# Side-chain changes in a nanobody against a NIPSNAP domain-containing protein

The target was a NIPSNAP domain-containing protein from Micrococcaceae.

Target sequence: MTVLPEMIATDTSERTTWMRRYTLEPSLADQFVQFLSQEVFPAREGRGFTIESVWLDSDKSQLTWFVSRLGSSAEFAEAEQAWEDSEERAEIFAGKPQFVTGKDVREVIRLR

Starting nanobody, numbered sequentially along the chain: DVQLVESGGGLVNPGGSLRLSCAASGRTKSIKGTGWFRQAPGKEREFVVAIDSDGVKYDAVSLEGRFTISRDNAKNTVYLQINSLRPEDTAVYYCASRLRSLGYSESDESEYDYWGQGTLVTVSS

This is the structural model for those sequences.
């Protein structure tokens, strides 16, 4: 029997995922998608978030995206609060138009 | 520590309008959401409307959009415009603020960290 530490040491870690659904100001939808991709998502990734998928309704009225992070629900909530309170976020959102007219946020469980 | 003071309540005729104010002081930069709740005599307190720090608004579906929230950041004040007033709108109106962003559980009063003392709105019949 040959058992290597790497073969036994399976990295099984809890990962928390939130679904975020935004209702968009229609005339600003394309700008918002670009803003998210260029500024918001990279900043979140630098804080350990993973952007799992991003979906836009065909009429551009709603954007749904899934974001995850290694750790428990409590650890995700802490990271989310730190992001919300950060000067980095404040600078990124400074001077931006109101892209979003509604938000629905839920913790979700990945099934597949 | 945030302090909230409501004002603008009073007696109004059915069909009228009223504007309530919620002035915040203290650590107002930490506020991520401000909401209005109301409690009619003999009833449980219920969610009316909220606004987050990004200006996104959250309405109770059952109130049919007669309640409009707005914010004046320069004055640290949130307003509730109540239109087409009905006798069933008679209640004490409370503003509340929370340190966590909205978009989830915005109608759950246990999620709000600071509360005002309330202002009475009476709609005559």
């Amino acid at each position: 029997m040959t058992v290597l530490p790497e073969m036994i040491a399976t990295d099984t870690s809890e990962r928390t995922t939130w679904m975020r659904r935004y209702t968009l100001e229609p005339s600003l939808a394309d700008q918002f998608v670009q803003f998210l991709s260029q500024e918001v998502f990279p900043a979140r990734e630098g804080r350990g978030f993973t952007i799992e998928s991003v979906w836009l309704d065909s009429d551009k009225s709603q954007l749904t995206w899934f974001v995850s992070r290694l750790g428990s629900s409590a650890e995700f909530a802490e990271a989310e609060q730190a992001w919300e309170d950060s000067e980095e976020r404040a600078e990124i959102f400074a001077g931006k138009p109101q892209f979003v007219t509604g938000k629905d946020v839920r913790e979700v469980i990945r099934l597949r | 520590d945030v302090q909230l003071v409501e004002s603008g309540g009073g007696l109004v005729n059915p069909g009228g309008s009223l504007r309530l104010s919620c002035a915040a002081s203290g650590r107002t930069k930490s506020i991520k959401g401000t909401g209005w709740f109301r409690q009619a005599p003999g009833k449980e307190r219920e969610f009316v409307v909220a606004i987050d720090s990004d200006g996104v608004k959250y309405d109770a579906v059952s109130l049919e959009g007669r309640f409009t929230i707005s914010r004046d950041n320069a004055k640290n004040t949130v307003y509730l415009q109540i239109n087409s007033l009905r006798p069933e709108d008679t209640a004490v109106y409370y503003c509340a603020s929370r340190l966590r962003s909205l978009g989830y559980s915005e109608s759950d009063e246990s999620e709000y960290d600071y509360w005002g003392q309330g202002t009475l709105v009476t709609v005559s019949s």

Nothing was measured in a laboratory: every structure was predicted, and every effect was judged from the computed interface.

## Mutant 1: Y58R

The change Y58R, in the binder's CDR2, made predicted affinity far lower. Tyr58 had rested against the target's Lys103, whereas the arginine mutant could not be placed reliably on the target. Replacing an aromatic ring with a positive charge beside a lysine may have introduced repulsion. The starting design remained the parent sequence.

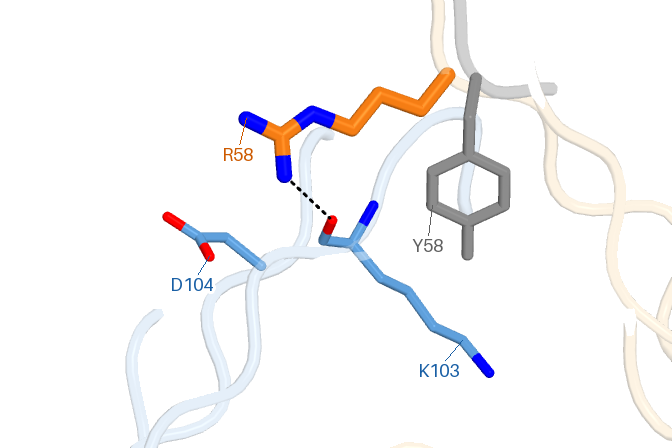
Y58R beside target Lys103 and Asp104, with the old side chain in gray, the new one in orange and target residues in blue. Each close-up shows one of several predicted models, with close polar atoms joined by dashes; the discussion ignores those that don't recur across predictions.

## Mutant 2: K32F and G103R

With K32F in CDR1 and G103R in CDR3, the nanobody was predicted to bind worse. Phe32 touched the target's Glu84 and Asp85 but could not reproduce the salt bridge from Lys32 to Asp85. Arg103 met target Trp18, while the glycine's backbone hydrogen bonds to target Val105 and Arg106 disappeared.

Binder Ser101 gained hydrogen bonds to target Gln81 and Glu84, and binder Val56 reached target Thr101. These gains apparently did not offset the losses, though neither change could be blamed alone.

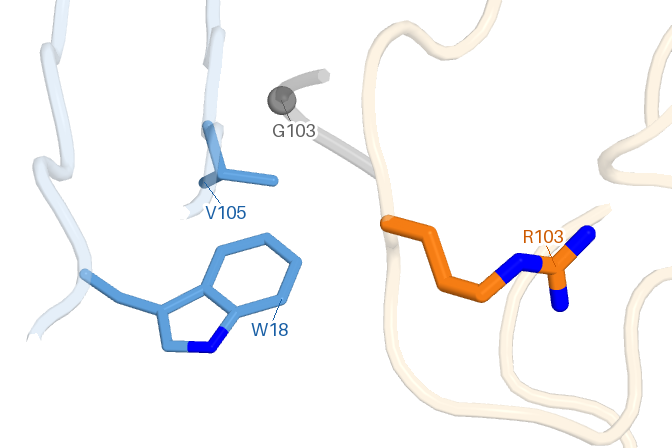
G103R near target Trp18 and Val105, with the old binder superimposed on the new pose.

## Mutant 3: L99R

The modelled interface improved with L99R in CDR3. Arginine kept the backbone hydrogen bond that leucine had made to target Gln81, and binder Ser101 gained a hydrogen bond to target Glu84. Since the arginine side chain made no new contact, the benefit may have been indirect, through loop positioning or general attraction to an acidic helix. This mutant became the parent sequence.

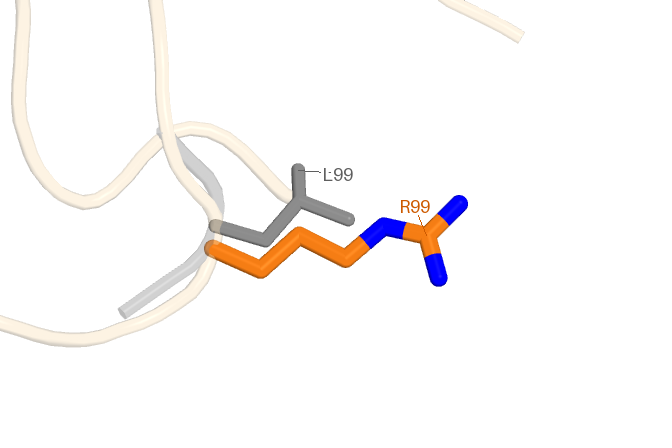
L99R, with no target residue near enough to be drawn.

## Mutant 4: V56T and R99Y

Combining V56T in CDR2 with R99Y in CDR3 made predicted binding much weaker. In the parent sequence, Val56 lay against target Val100, Gly102 and Lys103, and the Arg99 backbone bonded to target Gln81. The mutant had no dependable binding orientation. Threonine's hydroxyl may have been ill suited to a nonpolar contact, but the simultaneous loss of arginine obscured the cause.

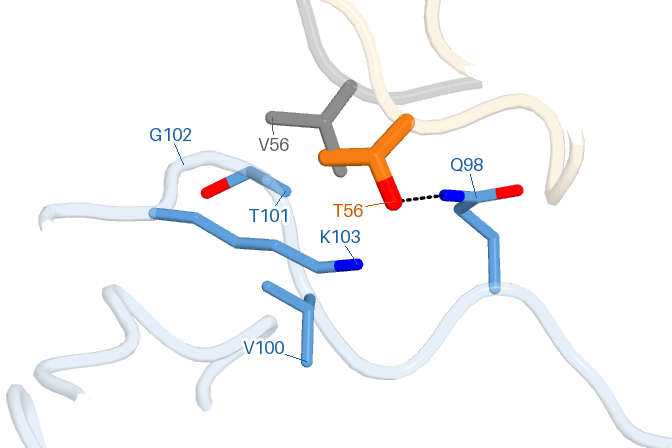
V56T among target Gln98, Val100, Thr101, Gly102 and Lys103.

## Mutant 5: R100S

The CDR3 mutant R100S was predicted to bind far worse. Arg100 had only grazed target Gln81, yet with serine no convincing complex emerged. So marginal a contact did not explain the loss, and a role for arginine in loop shape or overall charge remained conjecture.

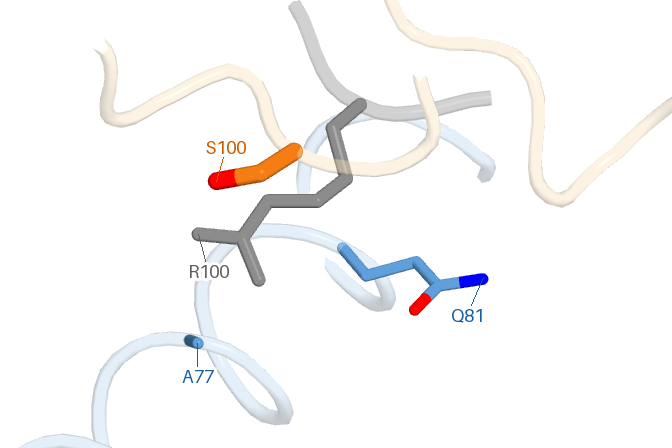
R100S near target Ala77 and Gln81.

## Mutant 6: D54S

With D54S in CDR2, the modelled interface deteriorated sharply. Asp54 had formed salt bridges with the target's Arg89 and Lys103, and without it the binder's placement became uncertain. Serine can form hydrogen bonds but is shorter and uncharged, so it probably left these basic groups without an adequate partner.

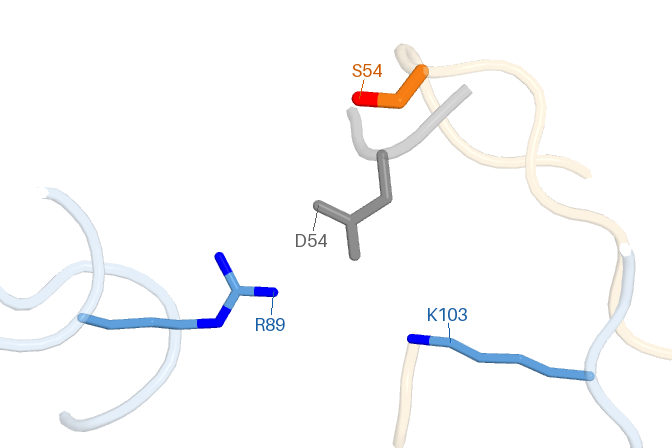
D54S beside target Arg89 and Lys103.

## Mutant 7: G55S and G103Y

Predicted affinity was far lower when G55S in CDR2 accompanied G103Y in CDR3. Ser55 preserved the backbone hydrogen bond to target Gln98, and the backbone of binder Ser101 gained one to target Gln81. Tyr103 leaned on target Trp18 but lost the main-chain pairing with target Val105.

As in mutant 2, a bulky residue at binder position 103 seemed incompatible with close approach to the target strand, although neither mutant isolated that effect.

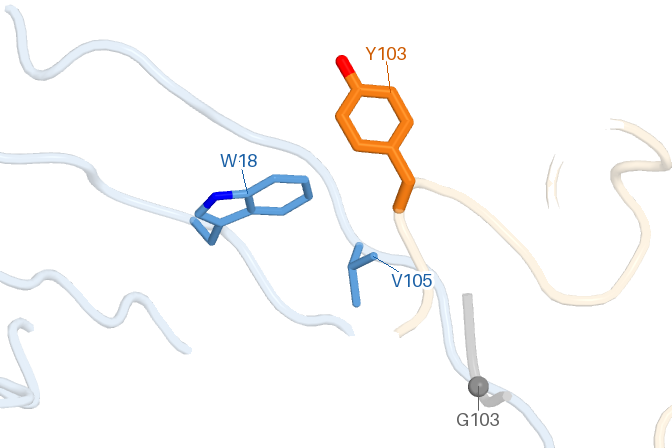
G103Y near target Trp18 and Val105, with the old binder overlaid on the new pose.

## Mutant 8: R99Y

On its own, R99Y in CDR3 gave weaker predicted binding. The backbone hydrogen bond to target Gln81 survived, but binder Ser101 lost its bond to target Glu84, reversing the gain of mutant 3. Leucine, arginine and tyrosine thus all supported the backbone contact, and arginine's advantage plausibly lay in its charge or its influence on the neighbouring loop.

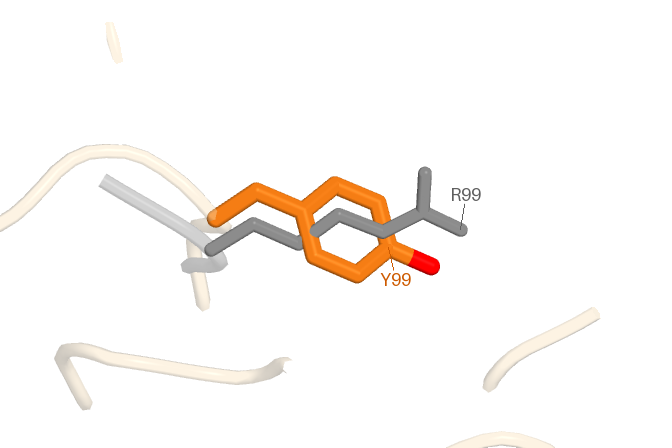
R99Y, with no target residue within drawing distance.

## Mutant 9: D54N

The CDR2 change D54N left predicted affinity much lower. No reliable arrangement replaced the one in which Asp54 bridged target Arg89 and Lys103. Asparagine nearly matches aspartate in size and shape, so this result, together with that for serine, pointed to negative charge as the important property.

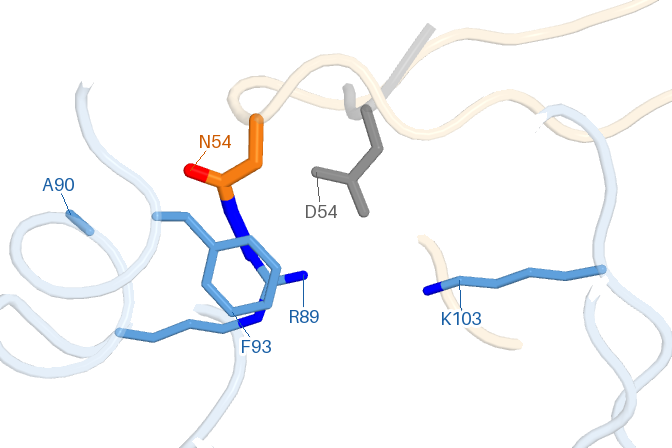
D54N among target Arg89, Ala90, Phe93 and Lys103.

## Mutant 10: D54H and Y104L

A mutant carrying D54H in CDR2 and Y104L in CDR3 was predicted to bind far worse. Histidine removed the carboxylate that had engaged target Arg89 and Lys103, and leucine replaced a ring that had touched target Val105. The complex was too uncertain for new contacts to be assigned. Earlier results made the loss of Asp54 a likely cause, leaving the effect of leucine unknown.

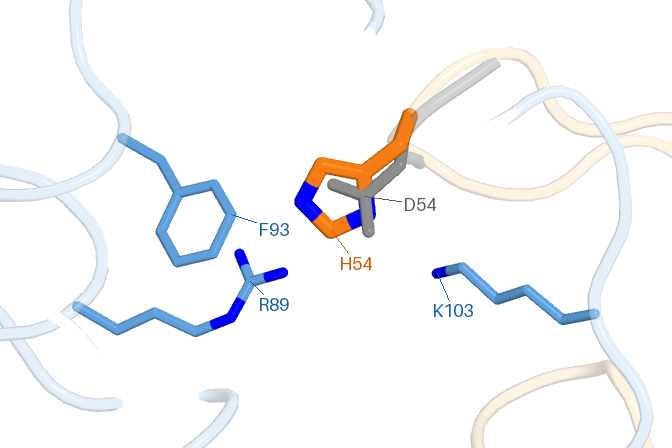
D54H near target Arg89, Phe93 and Lys103, with the mutant superimposed on the earlier design's pose.

## Mutant 11: G55K

The modelled interface deteriorated severely with G55K in CDR2. The Gly55 backbone had bonded to target Gln98, and the lysine mutant found no well-defined position. Lysine may have restricted a backbone shape available to glycine, or brought positive charge too close to the basic target patch facing binder Asp54.

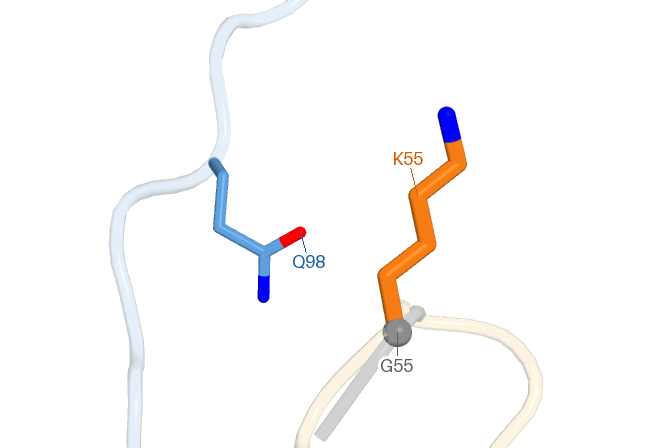
G55K beside target Gln98.

## Mutant 12: K57R and Y58G

The adjacent CDR2 changes K57R and Y58G made predicted binding far weaker. In the parent sequence, Lys57 only brushed target Thr101, as Tyr58 did target Lys103, so direct contacts did not account for the absence of a credible complex. K57R conserved charge, whereas Y58G removed a ring and may have loosened the binder locally, but their effects were not separated.

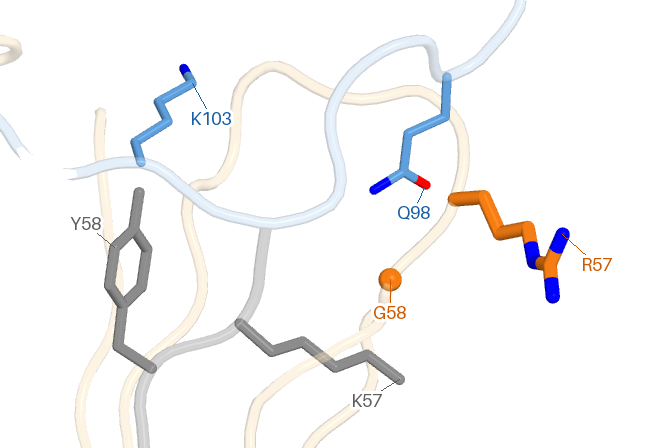
K57R and Y58G near target Gln98 and Lys103, with the mutant overlaid on the earlier design's pose.

## Mutant 13: Y58D

With Y58D in CDR2, predicted affinity was far lower. Tyr58 had been in marginal contact with target Lys103, and although aspartate could in principle pair with lysine, the mutant could not be positioned with confidence. Both charges had now fared badly here, which suggested that losing the aromatic ring mattered more than the repulsion considered for mutant 1.

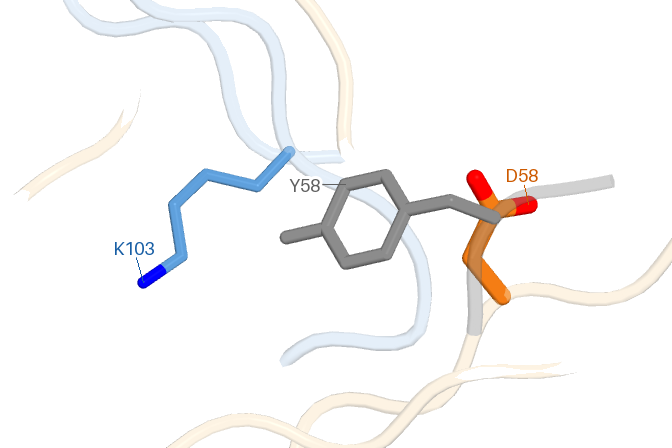
Y58D beside target Lys103.

## Mutant 14: Y104M

The CDR3 change Y104M gave stronger predicted binding. Where tyrosine had contacted only target Val105, methionine also lay against target Trp18 and Arg106. Its flexible, nonpolar side chain probably followed the surface of these strands more closely than a rigid ring could. This mutant, which retained L99R, became the parent sequence.

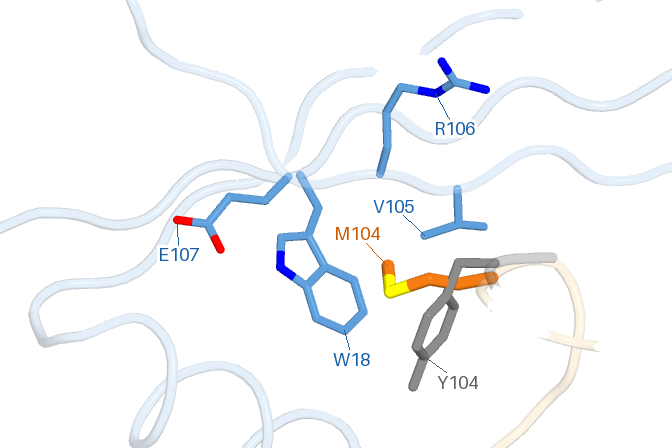
Y104M among target Trp18, Val105, Arg106 and Glu107.

## Mutant 15: Y58F and S101L

With Y58F in CDR2 and S101L in CDR3, the nanobody was predicted to bind better. Ser101 had by then only skimmed target Glu84, whereas Leu101 nestled against it and added a backbone hydrogen bond. Phe58 kept an aromatic ring but, unlike the tyrosine that had touched target Lys103, made no persistent target contact.

Elsewhere, the backbone hydrogen bond to target Gln98 passed from binder Gly55 to Asp54, which lost its salt bridge with target Lys103. Binder Lys32 also ceased to rest against target Glu84. The leucine's closer fit may have outweighed these losses, but neither change was tested alone. Both were carried into the parent sequence.

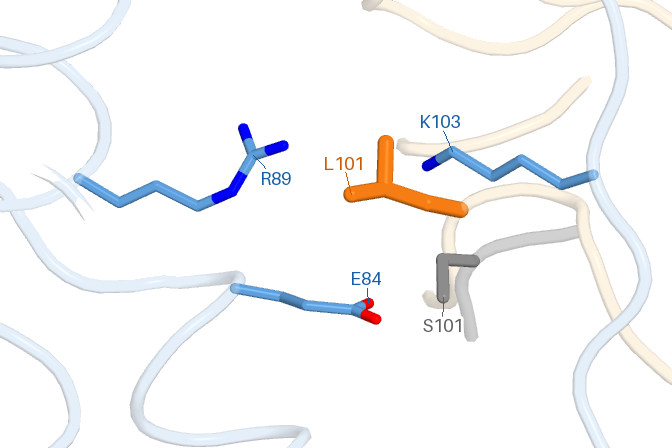
S101L near target Glu84, Arg89 and Lys103.

## Mutant 16: L102Q

The modelled interface deteriorated greatly with L102Q in CDR3. Leucine had scarcely reached target Lys103, while glutamine hydrogen-bonded to it, touched target Trp18 and Glu80, and made a backbone bond to target Glu84. Binder Phe58 also met target Lys103, and binder Arg100 bonded to the backbone of target Ala77.

However, target Val105 lost both its main-chain bond with binder Gly103 and its contact with binder Met104. The added contacts apparently could not compensate for loosening the loop from this strand.

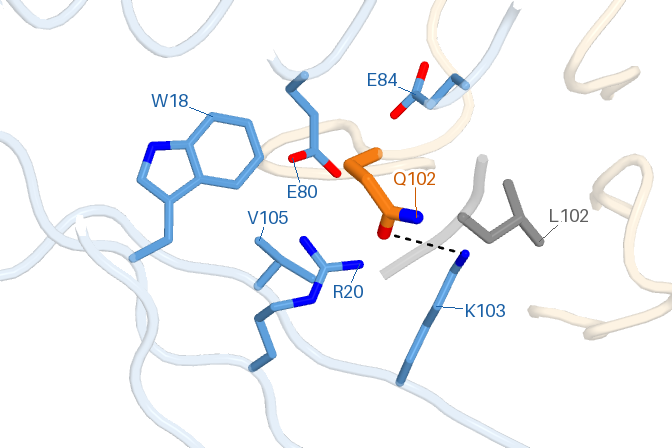
L102Q near target Trp18, Glu80, Glu84, Lys103 and Val105, with the old binder superimposed on the new pose.

## Mutant 17: D54Q and R100L

Together, D54Q in CDR2 and R100L in CDR3 made predicted binding much weaker. Asp54 had supplied a salt bridge to target Arg89 and a backbone bond to target Gln98, while Arg100 lightly touched target Gln81 and Glu84. The mutant yielded no trustworthy complex. Each change removed a charge at a position already found sensitive, so either could have been responsible.

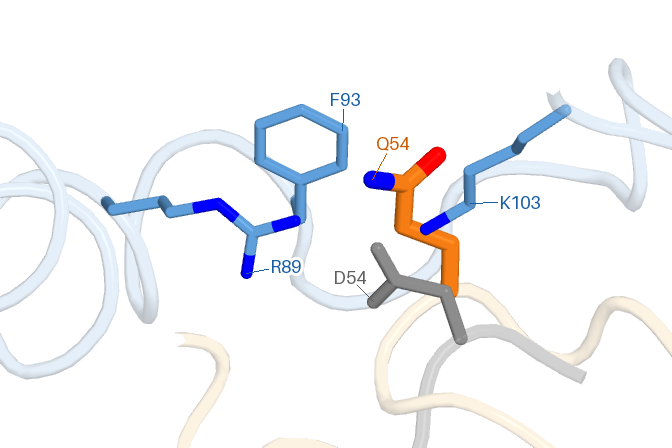
D54Q near target Arg89, Phe93 and Lys103.

## What the predictions favored

The best design was mutant 15, which carried Y58F, L99R, S101L and Y104M. Its interface was modelled with confidence, and it was predicted to bind far better than the starting nanobody.

Final sequence: DVQLVESGGGLVNPGGSLRLSCAASGRTKSIKGTGWFRQAPGKEREFVVAIDSDGVKFDAVSLEGRFTISRDNAKNTVYLQINSLRPEDTAVYYCASRRRLLGMSESDESEYDYWGQGTLVTVSS

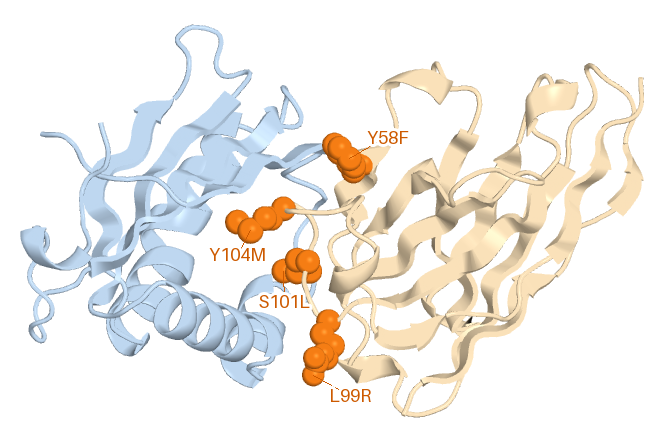
The final complex, with the target in pale blue, the binder in pale orange and side chains differing from the start as orange spheres.

In the binder's CDR2, the predictions favored negatively charged Asp54 opposite target Arg89, glycine at position 55 and an aromatic ring at position 58, even without a lasting target contact. Nonpolar Val56 covered target Val100, Gly102 and Lys103, and Lys32 in CDR1 paired with target Asp85, although neither binder residue was varied alone.

In CDR3, they favored arginines at positions 99 and 100 near target Gln81 and, in combination with Phe58, a leucine at position 101 against target Glu84. Binder Leu102, Gly103 and Met104 appeared to suit the target's strands, with glycine pairing through its backbone to target Val105 and flexible methionine spanning target Trp18, Val105 and Arg106.

The predictions disfavored neutralizing binder Asp54, placing a charge at binder position 58, and adding side chains to binder Gly55 or, on less direct evidence, Gly103. Every mutant that traded the backbone bond with target Val105 for contacts elsewhere was predicted to bind worse.